# A minibinder for a universal stress protein

The target is a universal stress protein from Oceanospirillaceae, possibly a single domain of it. Its binding site is largely helical, with adjoining loops and a little strand, and mixes nonpolar patches with charged side chains. All structures and binding effects described here come from prediction, and none from experiment.

Target sequence: MLPTTNHILYASDLGKGSRPAFHRAVAEAIKHDAQITYLHVMEPMNSTSEAMVESYLSQDSMASLRQRGVEGVKVKVENRIKAFIDEELDGVELPKGEPLKQVRTGRPHEVILETAKELNVDMIVMGTRTHSSFGQLLLGSTAQKVLHHSKAPVMVVPL

Starting binder, 65 residues: MTKKEVLEDLEKVGKELEDEMSPTQFLQLVYISLSDVGLDVELPDPGTDLREDIIENIRRQIKKL

This is the structural model for those sequences.
């Protein structure tokens, strides 16, 4: 029996590559009569961003500031994703309704793979960077790690 | 630091440290820092690039001061 595609995971970094990759995921969903989940993975503040917060602020513990940052930004990211989907799907009807939306926290490649497994997706769609320091197409580290470890087909869409 | 000083420093960080932080790591820094001085970061429309949208928001806030 040939494989079927019923659920597509679109993973976005909210950068320039998001629009072409999302449009490809929509096209695939229409072709396959499939559901889409739109996933973004927020990385917690790193040592650089924490050092900068500490230089400006010393009122709260860094643990408290990390939590506030994640919680406050999650809402803004969710609202941005909703607005993006509403704009890009204006006049487009998907066979399984509006994309499901998830904003998760962690290492992007790990969360993408975990989400794909949890939702039993048949395909992962993601963009990649279109340039390096020399303007060459570069397969980013997240996409490389997802490709290496995914049990589902991965479609990487250049800008 | 004043509102203007925080905003100007965040704009500089956004431009100069692009490779040090992801867009949502940068947004967390901006959110926390602006909250401390009574400001917010508003992203009313989806753009093509989150980092560029954050920087443009900061620029608009500087102009209002």
């Amino acid at each position: 029996m040939l494989p079927t595609t019923n659920h597509i995971l679109y993973a976005s970094d909210l950068g320039k590559g998001s629009r072409p990759a999302f449009h490809r995921a929509v096209a695939e969903a229409i072709k396959h009569d499939a559901q889409i989940t739109y996933l973004h993975v927020m990385e917690p503040m790193n040592s650089t961003s924490e050092a900068m917060v500490e230089s400006y602020l010393s009122q709260d513990s860094m643990a408290s500031l990390r939590q506030r940052g994640v919680e406050g930004v999650k809402v803004k990211v969710e609202n941005r994703i909703k607005a993006f989907i509403d704009e890009e799907l204006d006049g487009v009807e998907l066979p399984k309704g509006e994309p499901l939306k998830q904003v998760r926290t962690g290492r992007p490649h790990e969360v993408i793979l975990e989400t794909a497994k949890e939702l039993n997706v048949d395909m992962i769609v993601m963009g990649t960077r279109t340039h390096s320091s020399f303007g060459q197409l570069l397969l980013g580290s997240t996409a490389q790690k997802v490709l290496h470890h995914s049990k589902a087909p991965v479609m990487v869409v250049p800008l | 630091m004043t509102k203007k000083e925080v905003l100007e420093d965040l704009e500089k960080v956004g431009k100069e440290l692009e490779d040090e932080m992801s867009p949502t790591q940068f947004l967390q820094l901006v959110y926390i820092s602006l909250s401390d001085v009574g400001l917010d970061v508003e992203l009313p429309d989806p753009g093509t690039d989150l980092r560029e949208d954050i920087i443009e928001n900061i620029r608009r806030q500087i102009k209002k001061l």

The binder's second helix lies across target Met45, Val53, Gly69 and Val73. Its first helix reaches target Met52 and Tyr56, while a long loop and the third helix meet target Lys16, Arg19, Lys76 and Arg80. Each round makes substitutions in the best design so far. Residues belong to the binder unless marked as the target's.

## Round 1

With arginine in place of Pro23, tyrosine in place of Gln25 and arginine in place of Tyr31, the design comes out far behind in the prediction. It cannot be placed reliably on the target. In the second helix, Gln25 had hydrogen-bonded to the backbone of target Pro44, and Tyr31 had covered target Gly72, Val73 and Lys76. Arginine beside that lysine could be repelled.

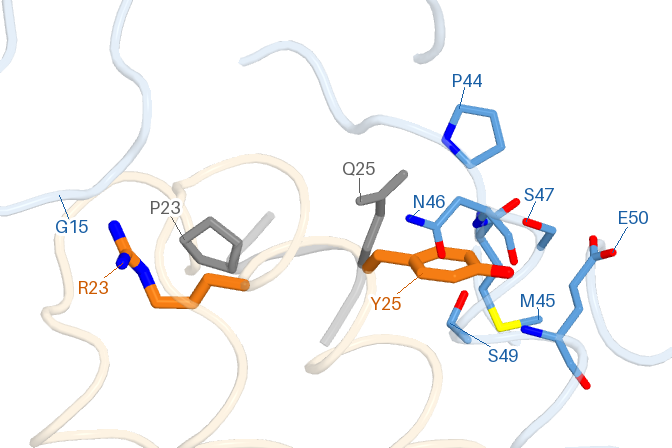
Tyr25 and Arg23, overlaid on the earlier pose near target Pro44 and Asn46, with old side chains gray, new ones orange and target residues blue. Only one of the repeated predictions is pictured each time, with dashes for its possible hydrogen bonds; the text goes by what most predictions agree on, which may be fewer bonds.

## Round 2

Glutamine in place of Leu10, isoleucine in place of Ser33 and serine in place of Asp49 give a design predicted to bind more tightly. Position 10 still only grazes target Tyr56. Ile33 rests against that ring as serine did, presumably offering more nonpolar surface. In the loop, Ser49 keeps the contact with target Lys16 and adds target Gly15. Credit cannot be divided, and all three substitutions carry forward.

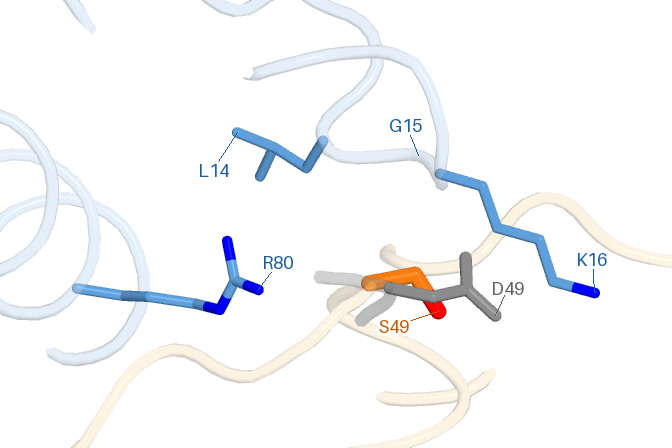
Serine in place of Asp49, beside target Gly15 and Lys16.

## Round 3

Glutamine in place of Pro46, with tyrosine in place of both Glu52 and Asp53, sends computed binding sharply down. Pro46 had nestled against target Arg80, Ala83 and Phe84, its backbone bonded to target Arg19; glutamine only brushes the arginine at 80. The uncharged tyrosines forfeit the third helix's salt bridges to target Lys16 and Arg80. Backbone bonds from Gly47 and Leu50 also vanish, suggesting that the whole segment loosens.

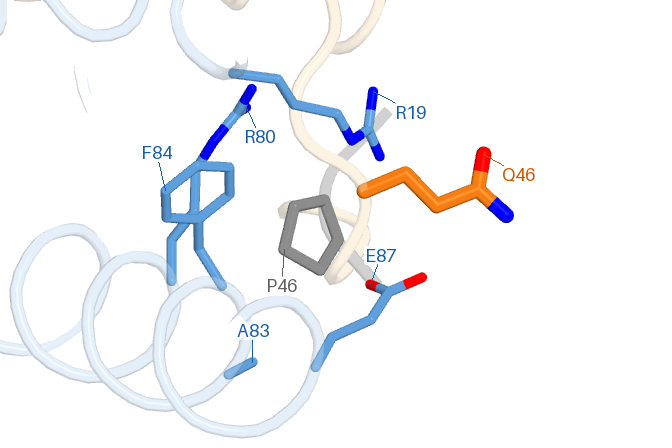
Glutamine in place of Pro46, with target Arg80, Ala83 and Phe84.

## Round 4

Valine in place of Ile33, glutamate in place of Val41 and threonine in place of Ser49 make a design far inferior by the score. Its position on the target is uncertain. The former residues touched target Tyr56, Lys76 and Gly15, respectively. Glutamate might seem suited to a lysine, but Val41 engaged it through a backbone bond and nonpolar contact, so charge alone may be a poor guide.

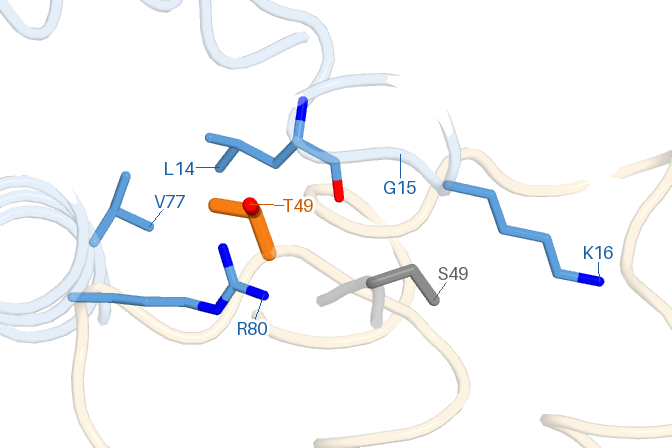
Threonine in place of Ser49, overlaid on the earlier pose near target Gly15 and Lys16.

## Round 5

Given valine in place of Ile32, asparagine in place of Leu50 and isoleucine in place of Glu52, the binder is predicted to bind much more weakly. No dependable pose emerges. Ile32 had sat among target Met45, Val53, Leu65 and Gly69, and Leu50 against target Leu14. Shrinking one and making the other polar plausibly weakens both patches, while Ile52 cannot form the salt bridge to target Lys16.

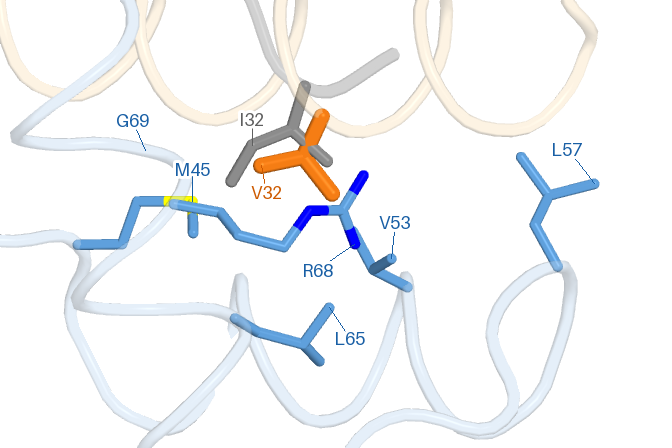
Valine in place of Ile32, with target Met45, Val53 and Leu65.

## Round 6

Isoleucine in place of Leu50, phenylalanine in place of Glu52 and serine in place of Asp53 leave the design far behind in the prediction. Its placement is again unresolved. Position 50, formerly against target Leu14, stays nonpolar but changes shape. Removing the acids that paired with target Lys16 and Arg80 probably costs the third helix its electrostatic hold.

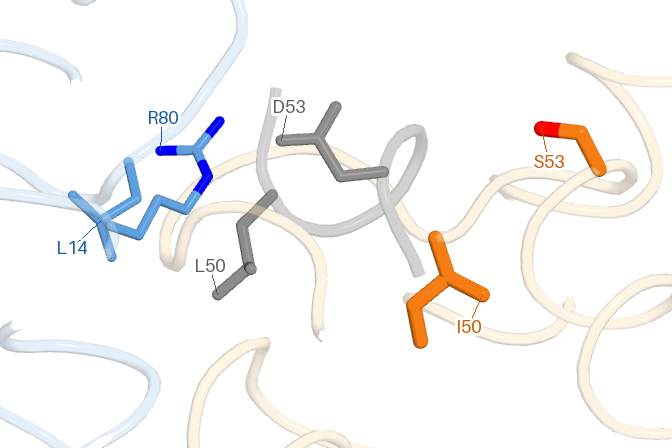
Ile50 and Ser53, overlaid on the earlier pose beside target Leu14 and Arg80.

## Round 7

With glutamine in place of Leu17, aspartate in place of Glu20 and arginine in place of Gln25, computed binding drops steeply. Arg25 preserves the hydrogen bond to target Pro44 and adds contact with target Met45. The first helix, however, loses Leu17's contact with target Met52 and Glu20's backbone bond to target Asn46. Polar glutamine is presumably a poorer partner for methionine than leucine is.

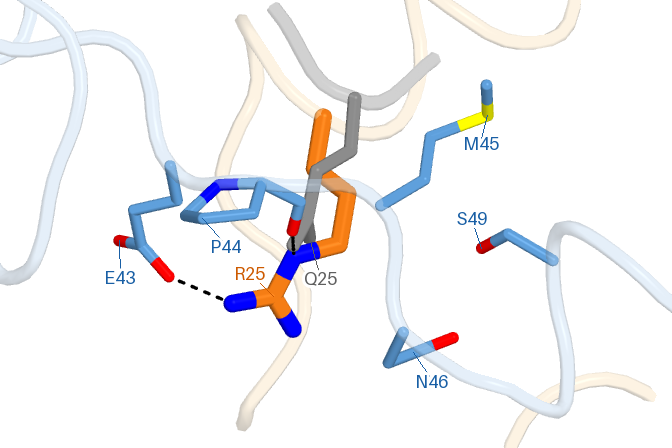
Arginine in place of Gln25, beside target Glu43, Pro44 and Met45.

## Round 8

Glutamine in place of Glu20, arginine in place of Gln25 and leucine in place of Gln28 prove inferior by the score. Arg25 now forms a salt bridge with target Glu43, but position 20 lets go of target Asn46. Leu28 retains the contacts with target Met45, Gly69, Val70 and Val73, yet lacks the amide that bonded to the backbone of target Glu43. This mostly nonpolar niche may need a polar tip.

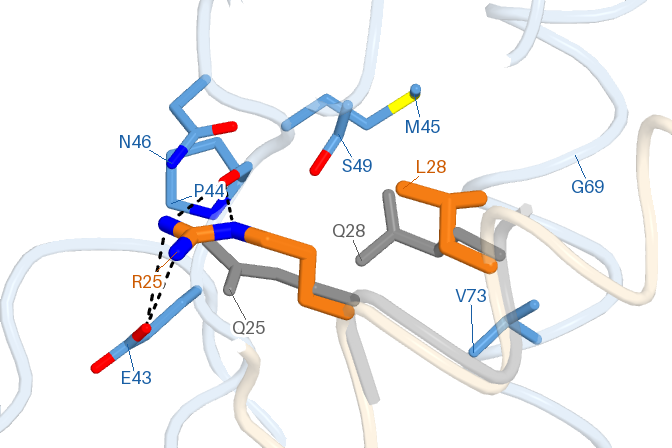
Leu28 and Arg25, with target Glu43, Met45 and Val73.

## Round 9

With isoleucine in place of Val13, phenylalanine in place of Leu27 and glutamate in place of Thr48, the design comes out ahead in the prediction. Ile13 stays against target Met52. Phe27 extends from target Val73 to Lys76, whose long aliphatic stem suits an aromatic face. Position 48 trades contact with target Lys16 for a salt bridge to target Arg19, and Glu42 gains one to target Lys76. Any of these may contribute, and all three substitutions join the best design so far.

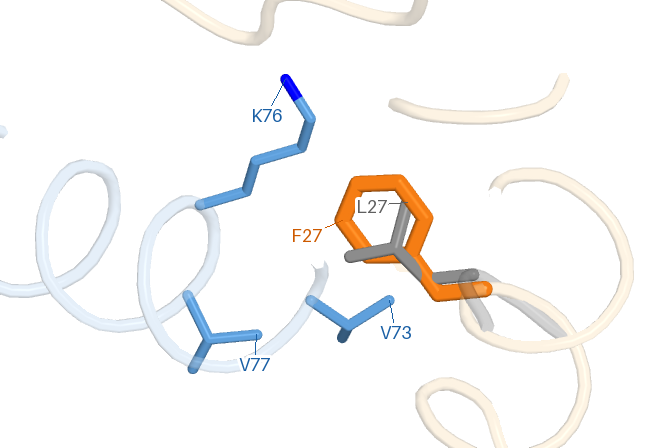
Phenylalanine in place of Leu27, beside target Val73, Lys76 and Val77.

## Round 10

Threonine in place of Ser22, lysine in place of Phe27 and glutamate in place of Pro46 lower computed binding greatly. The binder finds no trustworthy position. Ser22 had hydrogen-bonded to target Glu43. The other substitutions put charges where rings had met target Val73 and Phe84, and Lys27 may also repel target Lys76.

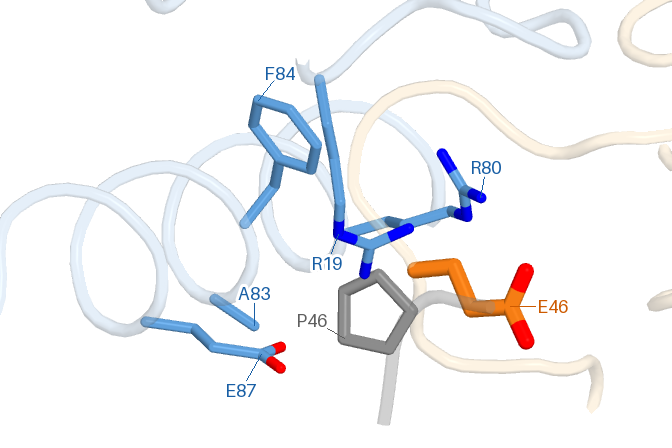
Glutamate in place of Pro46, overlaid on the earlier pose near target Arg19 and Phe84.

## Round 11

A design with phenylalanine in place of Thr24, arginine in place of Gln25 and leucine in place of Glu48 is predicted to bind far more weakly. Phe24 reaches beyond target His40 and Met42 to Val73 and Val77, and Arg25 pairs with target Glu43. Leu48 exchanges the salt bridge to target Arg19 for a backbone bond to target Arg80. Glu20 and Met21 lose their contacts with target Asn46 and Ser49, so the added bulk may displace its neighbors.

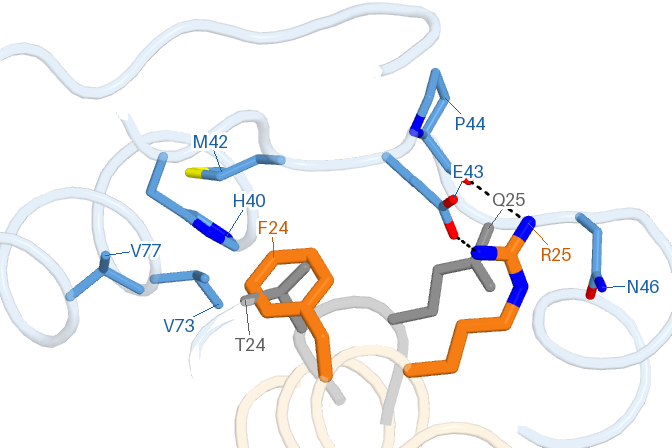
Phe24 and Arg25, with target His40, Met42 and Glu43.

## Round 12

Computed binding goes down with lysine in place of Gln25, glutamate in place of Asp36 and leucine in place of Asp40. Lys25 gains a salt bridge to target Glu43 but surrenders the bond to target Pro44. Glu36 still touches target Leu57, though its longer side chain brings negative charge close to target Asp60, which is probably unfavorable. In the loop, Leu40 abandons the salt bridge to target Lys76.

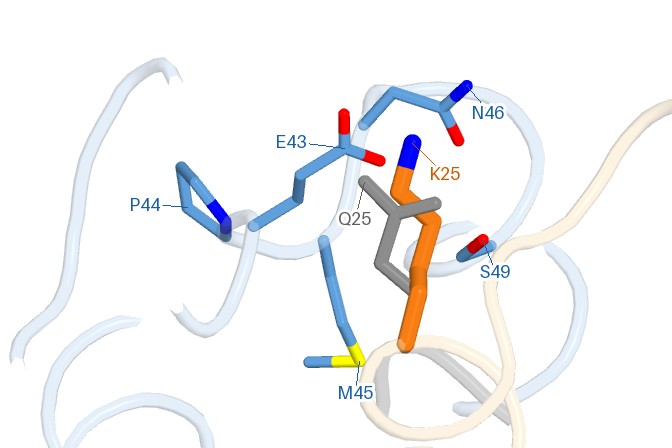
Lysine in place of Gln25, beside target Glu43, Pro44 and Met45.

## Round 13

Glutamate in place of Met1, isoleucine in place of Leu17 and tyrosine in place of Phe27 put the design far behind in the prediction. Ile17 meets target Met52 more fully, and Tyr27 keeps the contacts with target Val73 and Lys76. Target Tyr56 loses its packing with both position 1 and Asp9, perhaps because glutamate suits the ring less than methionine does. These changes do not clearly explain so large a fall.

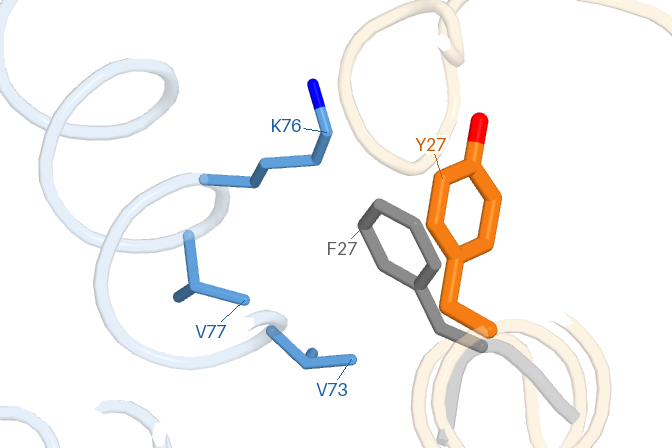
Tyrosine in place of Phe27, beside target Val73 and Lys76.

## Round 14

With glycine in place of Pro23 and phenylalanine in place of both Leu29 and Leu43, the binder is predicted to bind more weakly. Phe29 adds target Tyr56 to its contacts with target Met52 and Val53, and Phe43 settles against target Arg80. Gly23 loses only a glancing touch on target Asp13, but may make the start of the second helix more flexible. Gln25, Tyr31 and Ile32 each lose some contact, hinting that this helix shifts.

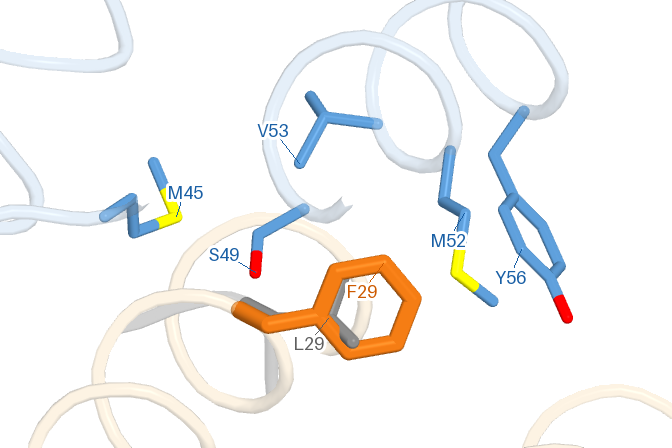
Phenylalanine in place of Leu29, with target Met52, Val53 and Tyr56.

## Round 15

Asparagine in place of Gln25, aspartate in place of Pro46 and tyrosine in place of Glu48 are much inferior by the score. The shorter amide of Asn25 bonds to target Ser49 instead of target Pro44. Asp46 makes no lasting contact where proline had met target Ala83 and Phe84. Tyr48 lies against target Arg19 but cannot supply the former salt bridge.

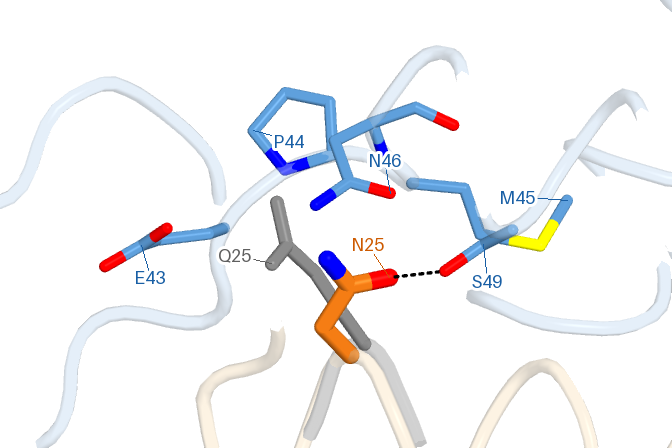
Asparagine in place of Gln25, with target Pro44, Met45 and Ser49.

## Round 16

Methionine in place of Phe27, asparagine in place of Pro46 and methionine in place of Leu50 bring a large fall in computed binding. Both methionines keep their predecessors' side-chain partners, but position 50 loses its backbone bond to target Leu14. Asn46 merely skims target Glu87, and neither it nor Gly47 bonds to target Arg19 any longer. Proline's rigid ring may both cover target Phe84 and shape the loop for these bonds.

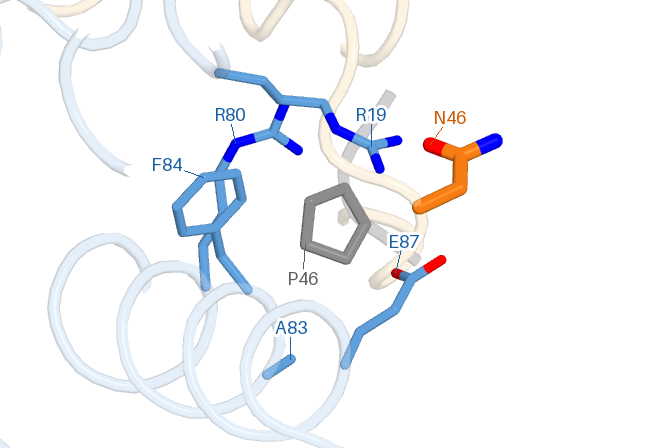
Asparagine in place of Pro46, with target Arg19, Phe84 and Glu87.

## Round 17

With alanine in place of Pro23, asparagine in place of Glu42 and leucine in place of Gly47, the design falls far behind in the prediction. No convincing arrangement with the target appears. Pro23 had little contact, but Glu42 had paired with target Lys76 and Gly47's backbone with target Arg19. Glycine permits backbone angles that leucine resists, so the loop may be distorted.

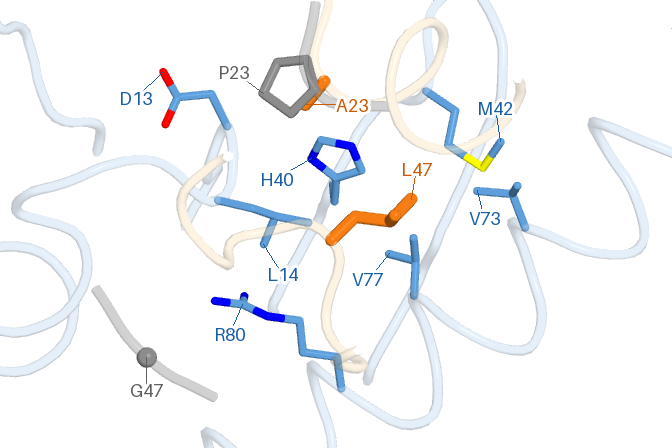
Leu47 and Ala23, overlaid on the earlier pose with target Asp13, Leu14 and Arg80.

## Round 18

Leucine in place of Gln10, aspartate in place of Tyr31 and leucine in place of Ile32 yield a design predicted to bind much more weakly. Leu10 loses a marginal contact with target Tyr56. Asp31 forms salt bridges with target Arg68 and Lys76 but leaves target Gly72 uncovered. Leu32 moves away from target Met45, Val53 and Gly69 toward Ser64 and Arg68. The new charge pairs apparently cannot repay the lost nonpolar fit.

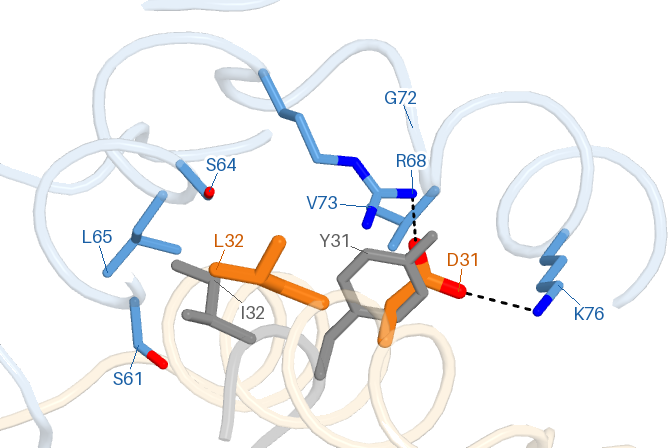
Leu32 and Asp31, with target Leu65, Arg68 and Lys76.

## What this target wants from a binder

The best design overall comes from round 9. It carries Gln10, Ile13, Phe27, Ile33, Glu48 and Ser49, and comes out far ahead of the start in the prediction, with a confidently modelled interface.

Final binder: MTKKEVLEDQEKIGKELEDEMSPTQFFQLVYIILSDVGLDVELPDPGESLREDIIENIRRQIKKL

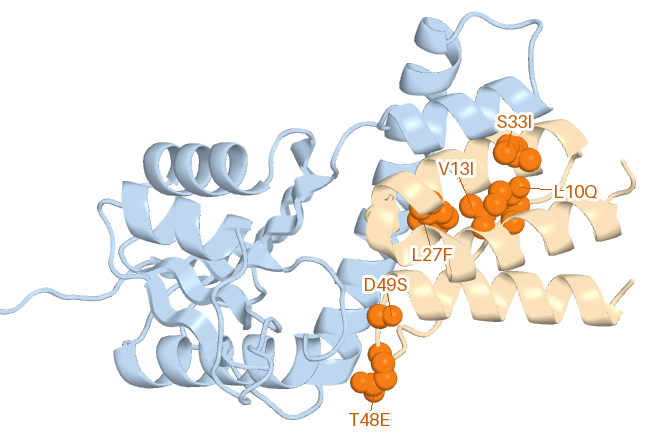
The final complex, with the target pale blue, the binder pale orange and side chains that differ from the start as orange spheres.

Because substitutions always came in groups, preferences at individual positions are inferences. The predictions favor a closely fitted nonpolar face: Phe27 and Tyr31 over target Val73 and Lys76, Ile13 and Leu29 against target Met52, Ile32 between target Met45 and Leu65, and Ile33 against target Tyr56. Beside it, they favor glutamines at 25 and 28, whose amides reach the backbone of target Pro44 and Glu43.

Along the loop and third helix, the predictions favor acids at 40 and 42 for target Lys76, at 48 for target Arg19, at 52 for target Lys16 and at 53 for target Arg80. Pro46 and Gly47 appear to position the backbone, with Leu50 fitting against target Leu14.

The changes to avoid, on this evidence, are polar replacements for Pro46, removal of those acids, reshaping of Ile32 or Leu50, and a longer acid near target Asp60. Extra bulk and new salt bridges bring no predicted gain in designs that also give up established packing or hydrogen bonds to the backbone.